# Designing a minibinder for the ascorbate-specific EIIB component

An asparagine in a loop, just ahead of a short glycine-rich stretch, is the landmark of this site on the ascorbate-specific PTS system EIIB component from Shigella flexneri. All structures and effects described here are computed, with the effects judged at the predicted interface, and nothing is measured.

Target sequence: MTVRILAVCGNGQGSSMIMKMKVDQFLTQSNIDHTVNSCAVGEYKSELSGADIIIASTHIAGEITVTGNKYVVGVRNMLSPADFGPKLLEVIKAHFPQDVK

Starting binder, 84 residues: DNEFEEFIRDFQDDFQILLKFVDDDKMDETIKMVMSLLEEYIDIYIDIFGDEGPEETKEIMRSIIIRIAAEKSPRLARYLRRIF

The two are predicted to dock like this:
């Protein structure tokens, strides 16, 4: 089982590449079985079927609507593991414990 | 020694990460990625410090970008100097 992370980004490919890398490194170091993808704000609805946890800056997260067993995480700084990390772990441990190695 | 110094340090670290992916044969794409990271950090600046006058900080970040880019890719630094 693999928890699927979708990063919804507002500022293009450079920042989204760094976001993906940092989320991937953090979850790997945390022994979480995962995948990470990103998309632009306008495309997130078509990407929801492949995602369990949607992470975005607080402003963007407030515009995201999900149904089913999916969770939206809003963070202040998407480039800071200190900001996104504890919030991701909280959701994963509460709702996807099977993906914790 | 404060919140701004941490902000600048984080930006420098992330820009150095970005430079690992510089490809002189794809300069237009590289420039777009640099601008993307700059804009993300401007949004973070506004969230942390307010929406008053980010232009001075933007100039500092541009100077940092050029200085660090010149060490890895003099060609990228030349292009950035023309557009900054």
């Amino acid at each position: 089982m693999t928890v699927r992370i979708l990063a919804v980004c507002g500022n293009g490919q450079g920042s989204s590449m760094i976001m993906k890398m940092k989320v991937d490194q953090f979850l790997t170091q945390s022994n979480i079985d995962h995948t990470v993808n990103s998309c632009a704000v306008g495309e997130y609805k078509s990407e929801l079927s492949g995602a369990d946890i949607i992470i975005a800056s607080t402003h963007i997260a407030g515009e995201i609507t999900v149904t089913g067993n999916k969770y939206v995480v809003g963070v202040r700084n998407m480039l800071s593991p200190a900001d996104f990390g504890p919030k991701l772990l909280e959701v994963i441990k509460a709702h996807f414990p099977q993906d914790v190695k | 020694d404060n919140e701004f110094e941490e902000f600048i340090r984080d930006f420098q670290d992330d820009f150095q990460i970005l430079l690992k992916f510089v490809d002189d044969d794809k300069m237009d794409e590289t420039i777009k990625m640099v601008m993307s990271l700059l804009e993300e950090y401007i949004d973070i600046y506004i969230d942390i410090f307010g929406d008053e006058g980010p232009e001075e900080t933007k100039e500092i970040m541009r100077s940092i970008i050029i200085r660090i880019a010149a060490e890895k890719s003099p060609r990228l630094a030349r292009y950035l100097r023309r557009i900054f």

The landmark is the target's Asn11. The binder's second helix runs past it and reaches the target's Arg76, Asn77 and Leu79, while the first helix lies against the target's Met17, Ile18, Met21 and Lys22. Every mutation is in the binder. Each mutant is made from, and compared with, the best design so far, called the reference.

## Mutant 1

Q: What happens with leucine in place of Met33, glutamate in place of Ser36 and methionine in place of Ile44?

A: Affinity is expected to fall sharply, and no reliable complex is predicted. In the reference, Ser36 hydrogen-bonds to the target's Ser15 and to the backbone of Asn11, Gly12, Gly14 and Ser15. Glutamate may be too long for that niche, although the other mutations could contribute.

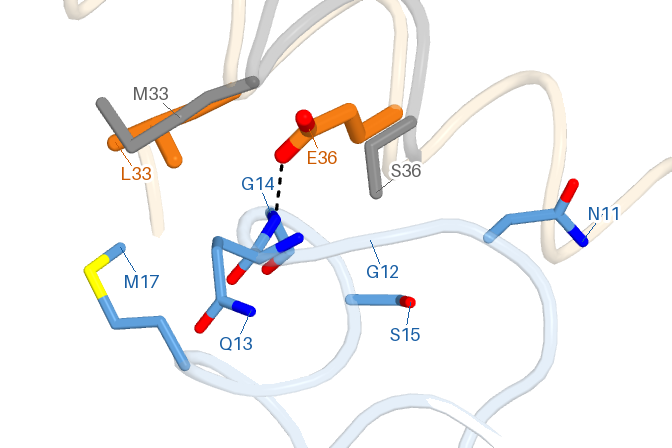
Glu36 and Leu33 near target Asn11 to Ser15 and Met17, with old side chains gray, new ones orange and target residues blue. Dashes in these pictures mark polar contacts in a single prediction; the text goes by what most predictions agree on, which may be fewer bonds.

## Mutant 2

Q: How does the binder fare with arginine in place of Glu39 and leucine in place of Ile44?

A: The pair is expected to enhance affinity, and this mutant becomes the reference. Like the glutamate, Arg39 rests against the target's Asn11, but it adds a hydrogen bond to that residue's backbone. Leu44 keeps the contact with target Asn77, and the binder's Leu37 now meets target Ser15. The new bond may help, though neither mutation is tested alone.

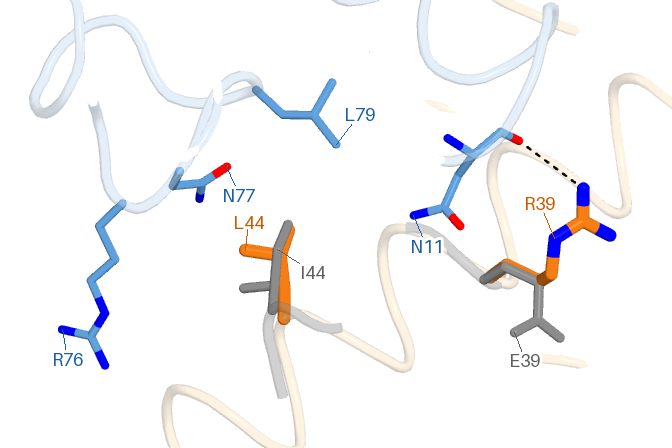
Leu44 and Arg39 with target Asn11, Arg76, Asn77 and Leu79.

## Mutant 3

Q: What about glutamine in place of Arg39, tyrosine in place of Glu40 and glutamine in place of Ile48?

A: A large drop in affinity is expected. Gln39 only grazes the target's Asn11. Tyr40 finds hydrogen bonds to target Asn77 and the Met78 backbone, but gives up glutamate's bond to Asn11 and its contact with Met19. Gln48, like isoleucine, hardly reaches target Arg76. The new bonds apparently cannot offset a looser hold on Asn11.

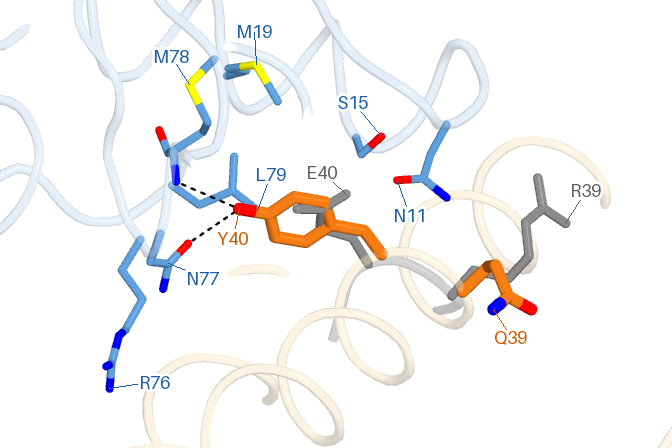
Tyr40 and Gln39 with target Asn11, Ser15, Met19 and Arg76 to Leu79.

## Mutant 4

Q: What follows from histidine in place of Asp14, tyrosine in place of Leu18 and aspartate in place of Glu29?

A: These are expected to reduce affinity greatly, leaving the binder's position uncertain. In the reference, Asp14 forms a salt bridge with the target's Lys22, and Leu18 sits against target Met17 and Ile18. Histidine removes the negative charge, and tyrosine may crowd the hydrophobic patch.

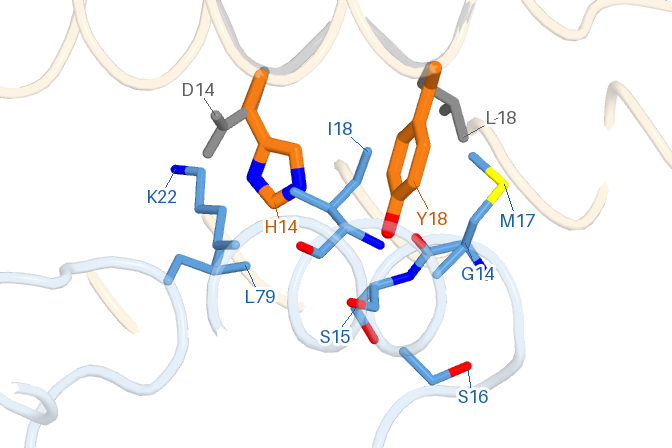
His14 and Tyr18 overlaid on the reference pose, near target Met17, Ile18 and Lys22.

## Mutant 5

Q: What is the effect of asparagine in place of Asp43 and arginine in place of Leu44?

A: The prediction is much weaker binding, with no trustworthy arrangement of the proteins. Asp43 normally hydrogen-bonds to the target's Asn11, and Leu44 leans on target Asn77. Removing a negative charge and adding a positive one may be unfavorable so near the target's Arg76.

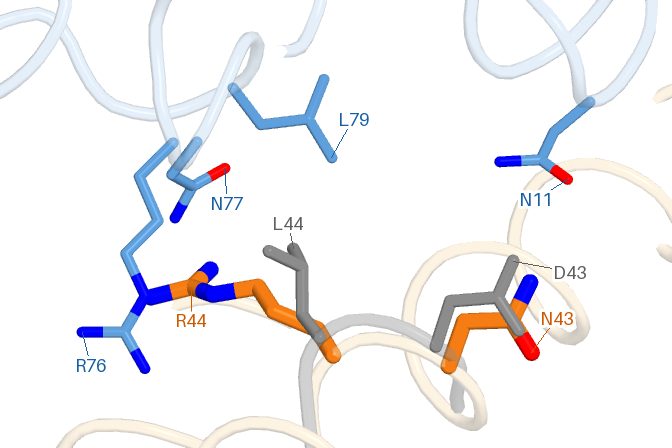
Arg44 and Asn43 with target Asn11, Arg76, Asn77 and Leu79.

## Mutant 6

Q: And with glutamate in place of Asp14, tyrosine in place of Phe21 and glutamine in place of Met33?

A: Expected affinity falls steeply, and the model cannot place the binder with confidence. Phe21 and Met33 both touch the target's Met17 in the reference, and both replacements are more polar. Glutamate keeps the charge that pairs with target Lys22 but lengthens the reach. Any of these could matter.

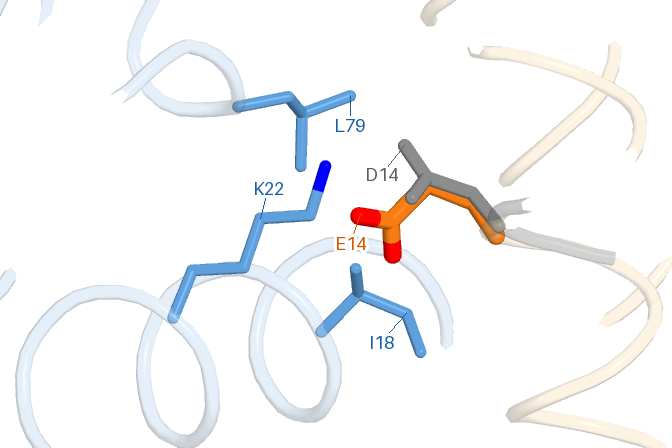
Glu14 overlaid on the reference pose, near target Ile18, Lys22 and Leu79.

## Mutant 7

Q: What comes of methionine in place of Ile17, methionine in place of Glu40 and glutamate in place of Asp43?

A: The set is expected to reduce affinity by a wide margin. Binder Met17 gains contact with target Lys22 and Glu43 still bonds to target Asn11, but Met40 loses glutamate's hydrogen bond to Asn11. The binder's Ser36 also lets go of target Gly14, suggesting that the second helix is less well seated.

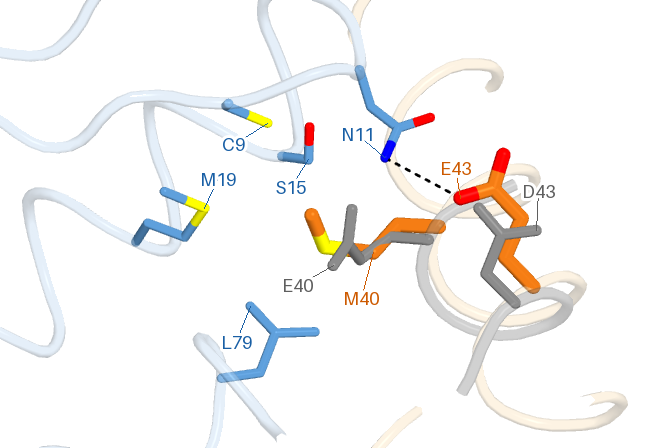
Met40 and Glu43 with target Asn11, Ser15, Met19 and Leu79.

## Mutant 8

Q: How do serine in place of Met33, histidine in place of Ser36 and histidine in place of Leu44 affect binding?

A: They are expected to reduce affinity severely, and no dependable complex emerges. A ring probably cannot fit where Ser36 nestles against the target's Gly12 and Gly14, while serine at 33 offers target Met17 little to lie against. Their separate effects are unknown.

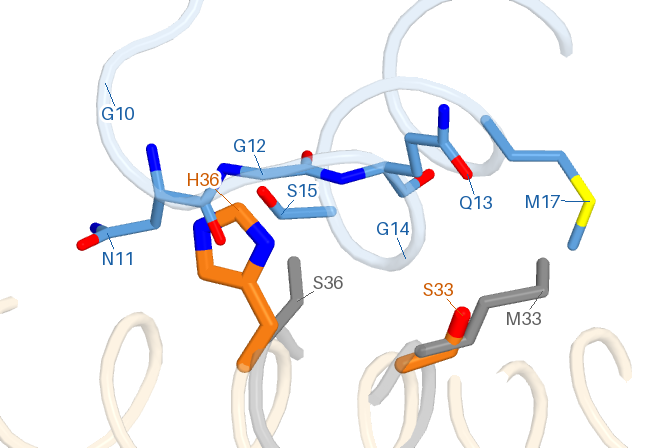
His36 and Ser33 overlaid on the reference pose, near target Gly10 to Ser15 and Met17.

## Mutant 9

Q: What results from tyrosine in place of Phe21, glutamine in place of Glu40 and valine in place of Ile48?

A: Far lower affinity is expected, with the docking left in doubt. Glutamine keeps the shape of Glu40, which bonds to the target's Asn11, but lacks its charge. That may count, although Tyr21, shared with mutant 6, is also a suspect.

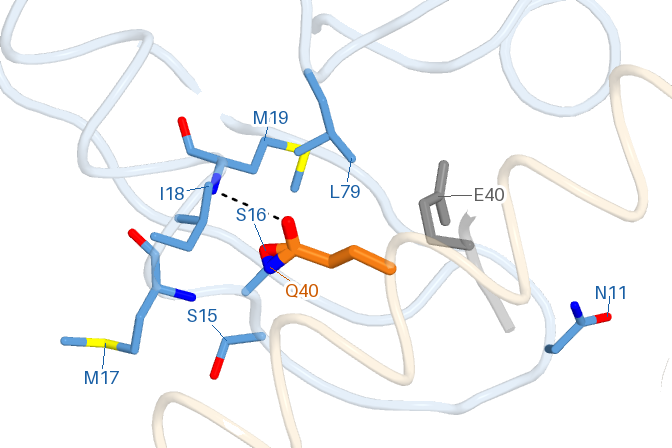
Gln40 with target Asn11, Ser15, Met19 and Leu79.

## Mutant 10

Q: What happens with leucine in place of Ile17, asparagine in place of Phe21 and glutamine in place of Ile48?

A: Together they are expected to enhance affinity, making this the new reference. Leu17 still touches the target's Ile18 and Met21, and Asn21 still touches target Met17 and Met21. Gln48 has no lasting contact, and binder Arg39 loses its bond to the target Asn11 backbone. The contacts do not explain the gain, but they show that position 21 needs no aromatic ring.

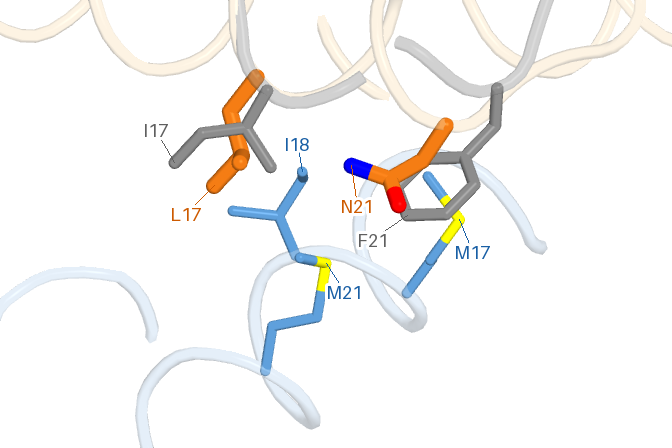
Binder Leu17 and Asn21 with target Met17, Ile18 and Met21.

## Mutant 11

Q: What about asparagine in place of Asp14 and lysine in place of Glu29?

A: This pair is expected to reduce affinity. Asn14 keeps contact with the target's Ile18, but the salt bridge to Lys22 becomes a hydrogen bond, which is plausibly weaker. Lys29 merely brushes target Gln13, and the binder's Asp47 loses its backbone hydrogen bond with target Arg76.

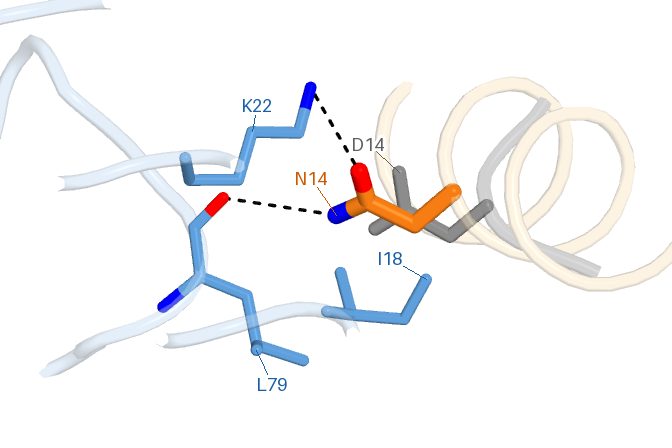
Asn14 with target Ile18, Lys22 and Leu79.

## Mutant 12

Q: How does the binder respond to asparagine in place of Asp14, glycine in place of Ser36 and isoleucine in place of Leu44?

A: Expected affinity declines. The salt bridge to the target's Lys22 goes again, and Gly36, lacking a hydroxyl, loses serine's hydrogen bonds. Ile44 stays on target Asn77. New bonds from binder Asp10 to target Asn77 and from Asn14 to the target Leu79 backbone seem not to compensate.

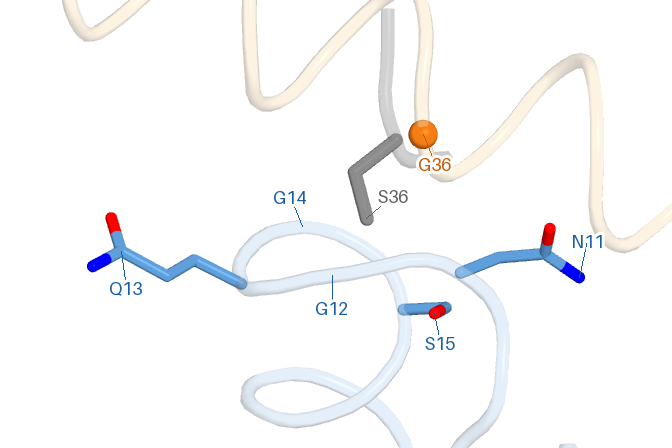
Gly36 with target Asn11 to Ser15.

## Mutant 13

Q: What is the effect of asparagine in place of Asp10 and valine in place of Ile31?

A: Affinity is expected to stay about the same, and the reference is retained. Neither position touches the target consistently before or after, which probably explains the tolerance.

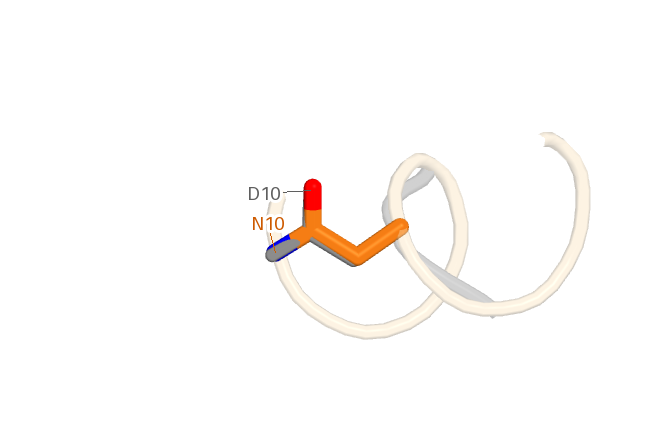
Asn10, with no target residue close enough to be drawn.

## Mutant 14

Q: And with glutamate in place of Asp13 and lysine in place of Glu71?

A: No real change in affinity is expected. Position 13, in the first helix, and position 71, in the third, make no persistent contact with the target, so even a charge reversal at 71 appears harmless.

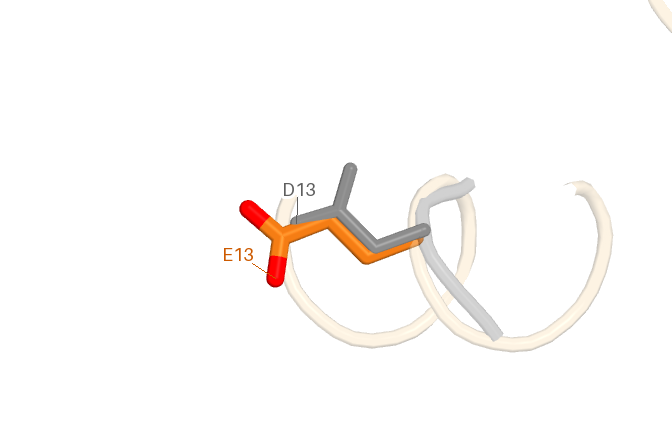
Glu13, with no target residue near enough to show.

## Mutant 15

Q: What follows from asparagine in place of Asp14 and arginine in place of Asp25?

A: The combination is expected to reduce affinity. Position 25 lies in a loop with no regular target contact, so the likelier cause is Asn14, which again trades the salt bridge with target Lys22 for a hydrogen bond. The backbone bond between binder Asp47 and target Arg76 also disappears.

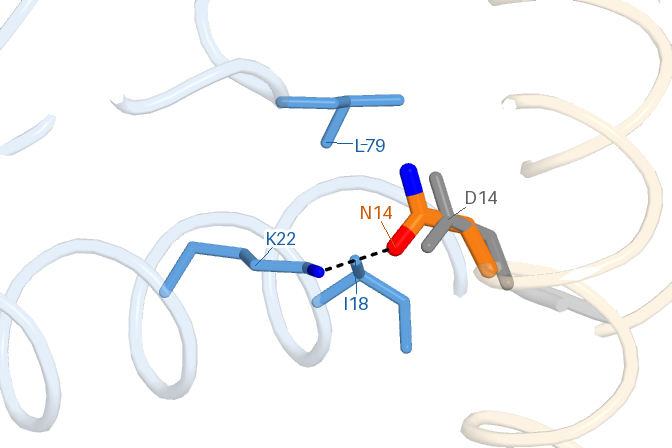
Asn14 beside target Ile18, Lys22 and Leu79.

## Mutant 16

Q: What comes of glycine in place of Ser36 and lysine in place of Ser63?

A: Weaker binding is predicted. Position 63, in the third helix, stays off the interface, while Gly36 only skims the target's Asn11 and Ser15. With Asp14 intact this time, the loss points to serine's missing hydrogen bonds, suggesting that small size alone is not enough here.

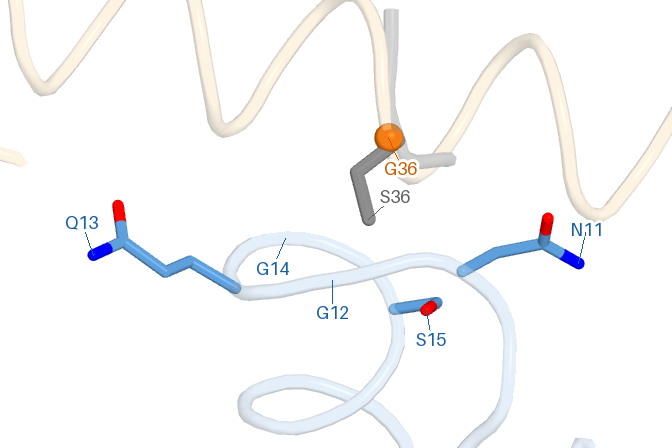
Gly36 beside target Asn11 to Ser15.

## Mutant 17

Q: How do isoleucine in place of Leu18, glutamate in place of Arg39 and leucine in place of Tyr41 affect binding?

A: They are expected to reduce affinity drastically, and no convincing complex is found. In the reference, these positions meet the target's Met17 and Ile18, Asn11, and Leu79, respectively. The starting design docks with Glu39, so altered hydrophobic packing at 18 or 41 may be more to blame.

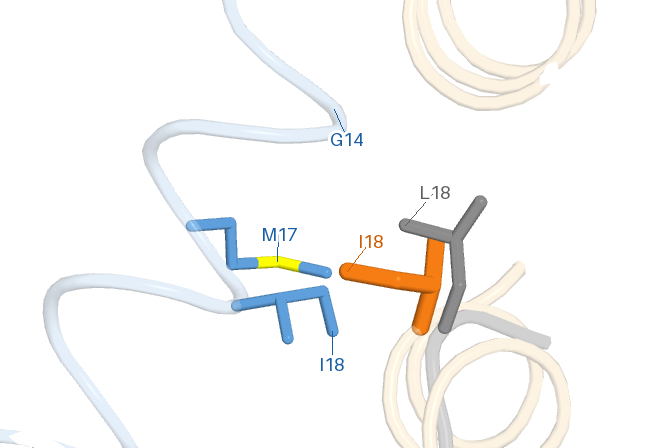
Binder Ile18 overlaid on the reference pose, near target Gly14, Met17 and Ile18.

## Mutant 18

Q: What results from glutamate in place of Asp14, serine in place of Leu18 and aspartate in place of Tyr41?

A: A major loss of affinity is expected, without a credible binding position. Serine and aspartate are small and polar, probably poor partners for the target's Met17, Ile18 and Leu79. Glu14, also present in mutant 6, may contribute.

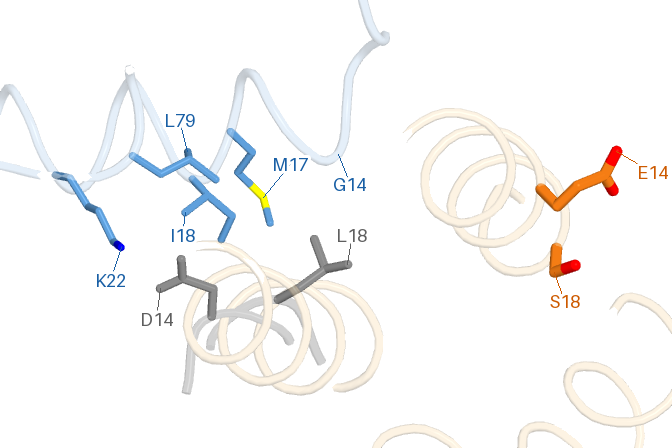
Glu14 and Ser18 overlaid on the reference pose, near target Met17, Ile18 and Lys22.

## Mutant 19

Q: What happens with asparagine in place of Asp10 and isoleucine in place of Leu44?

A: Expected affinity is essentially unchanged, so the reference stands. Asn10 has no stable contact, while Ile44 keeps the target's Asn77 and also reaches Leu79. Either branched hydrophobic residue seems to serve, hinting that the gain in mutant 2 owes more to Arg39.

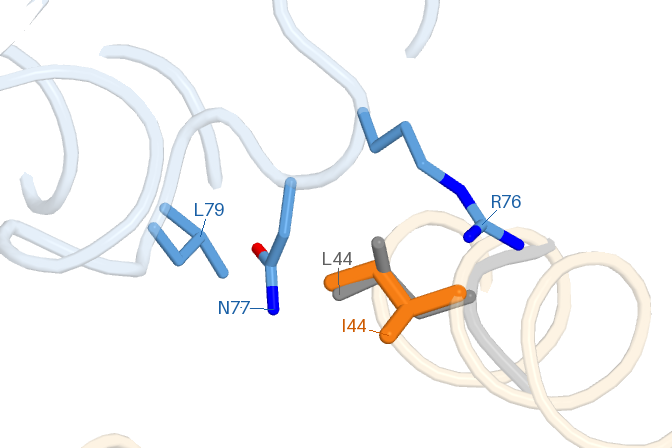
Ile44 with target Arg76, Asn77 and Leu79.

## What this target wants

The best design is mutant 10, which carries Leu17, Asn21, Arg39, Leu44 and Gln48. Its interface is confidently predicted, and it is expected to bind far more strongly than the starting design.

Final sequence: DNEFEEFIRDFQDDFQLLLKNVDDDKMDETIKMVMSLLREYIDLYIDQFGDEGPEETKEIMRSIIIRIAAEKSPRLARYLRRIF

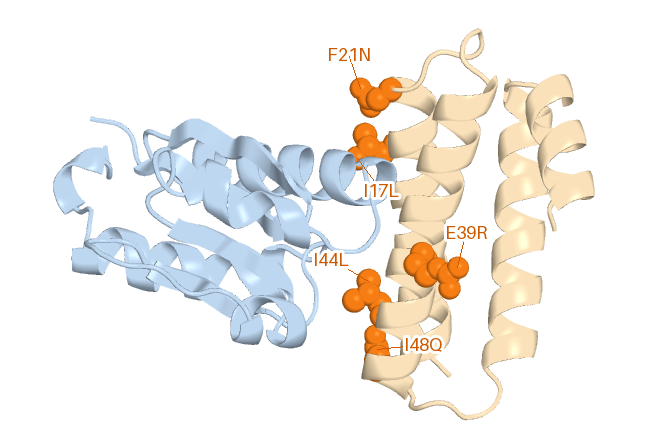
The final complex, with the target pale blue, the binder pale orange and side chains that differ from the start as orange spheres.

The predictions favor a small hydrogen-bonding serine at binder position 36, against the target's Asn11 to Ser15 stretch, with Arg39, Glu40 and Asp43 gathered around Asn11. They favor aspartate at 14 to pair with target Lys22, and every preferred design keeps Asp47 opposite target Arg76.

Hydrophobic packing supplies much of the rest: binder Leu17, Leu18 and Met33 on the target's Met17, Ile18 and Met21 patch, Tyr41 on target Leu79, and leucine or isoleucine at 44 on target Asn77. Asparagine is accommodated at 21.

The predictions disfavor glycine or bulky side chains at 36, loss of negative charge at 14 or 40, and small polar residues at 18 or 41. Because these mutations always come in combinations, such warnings are inferences, best supported for Ser36 and Asp14.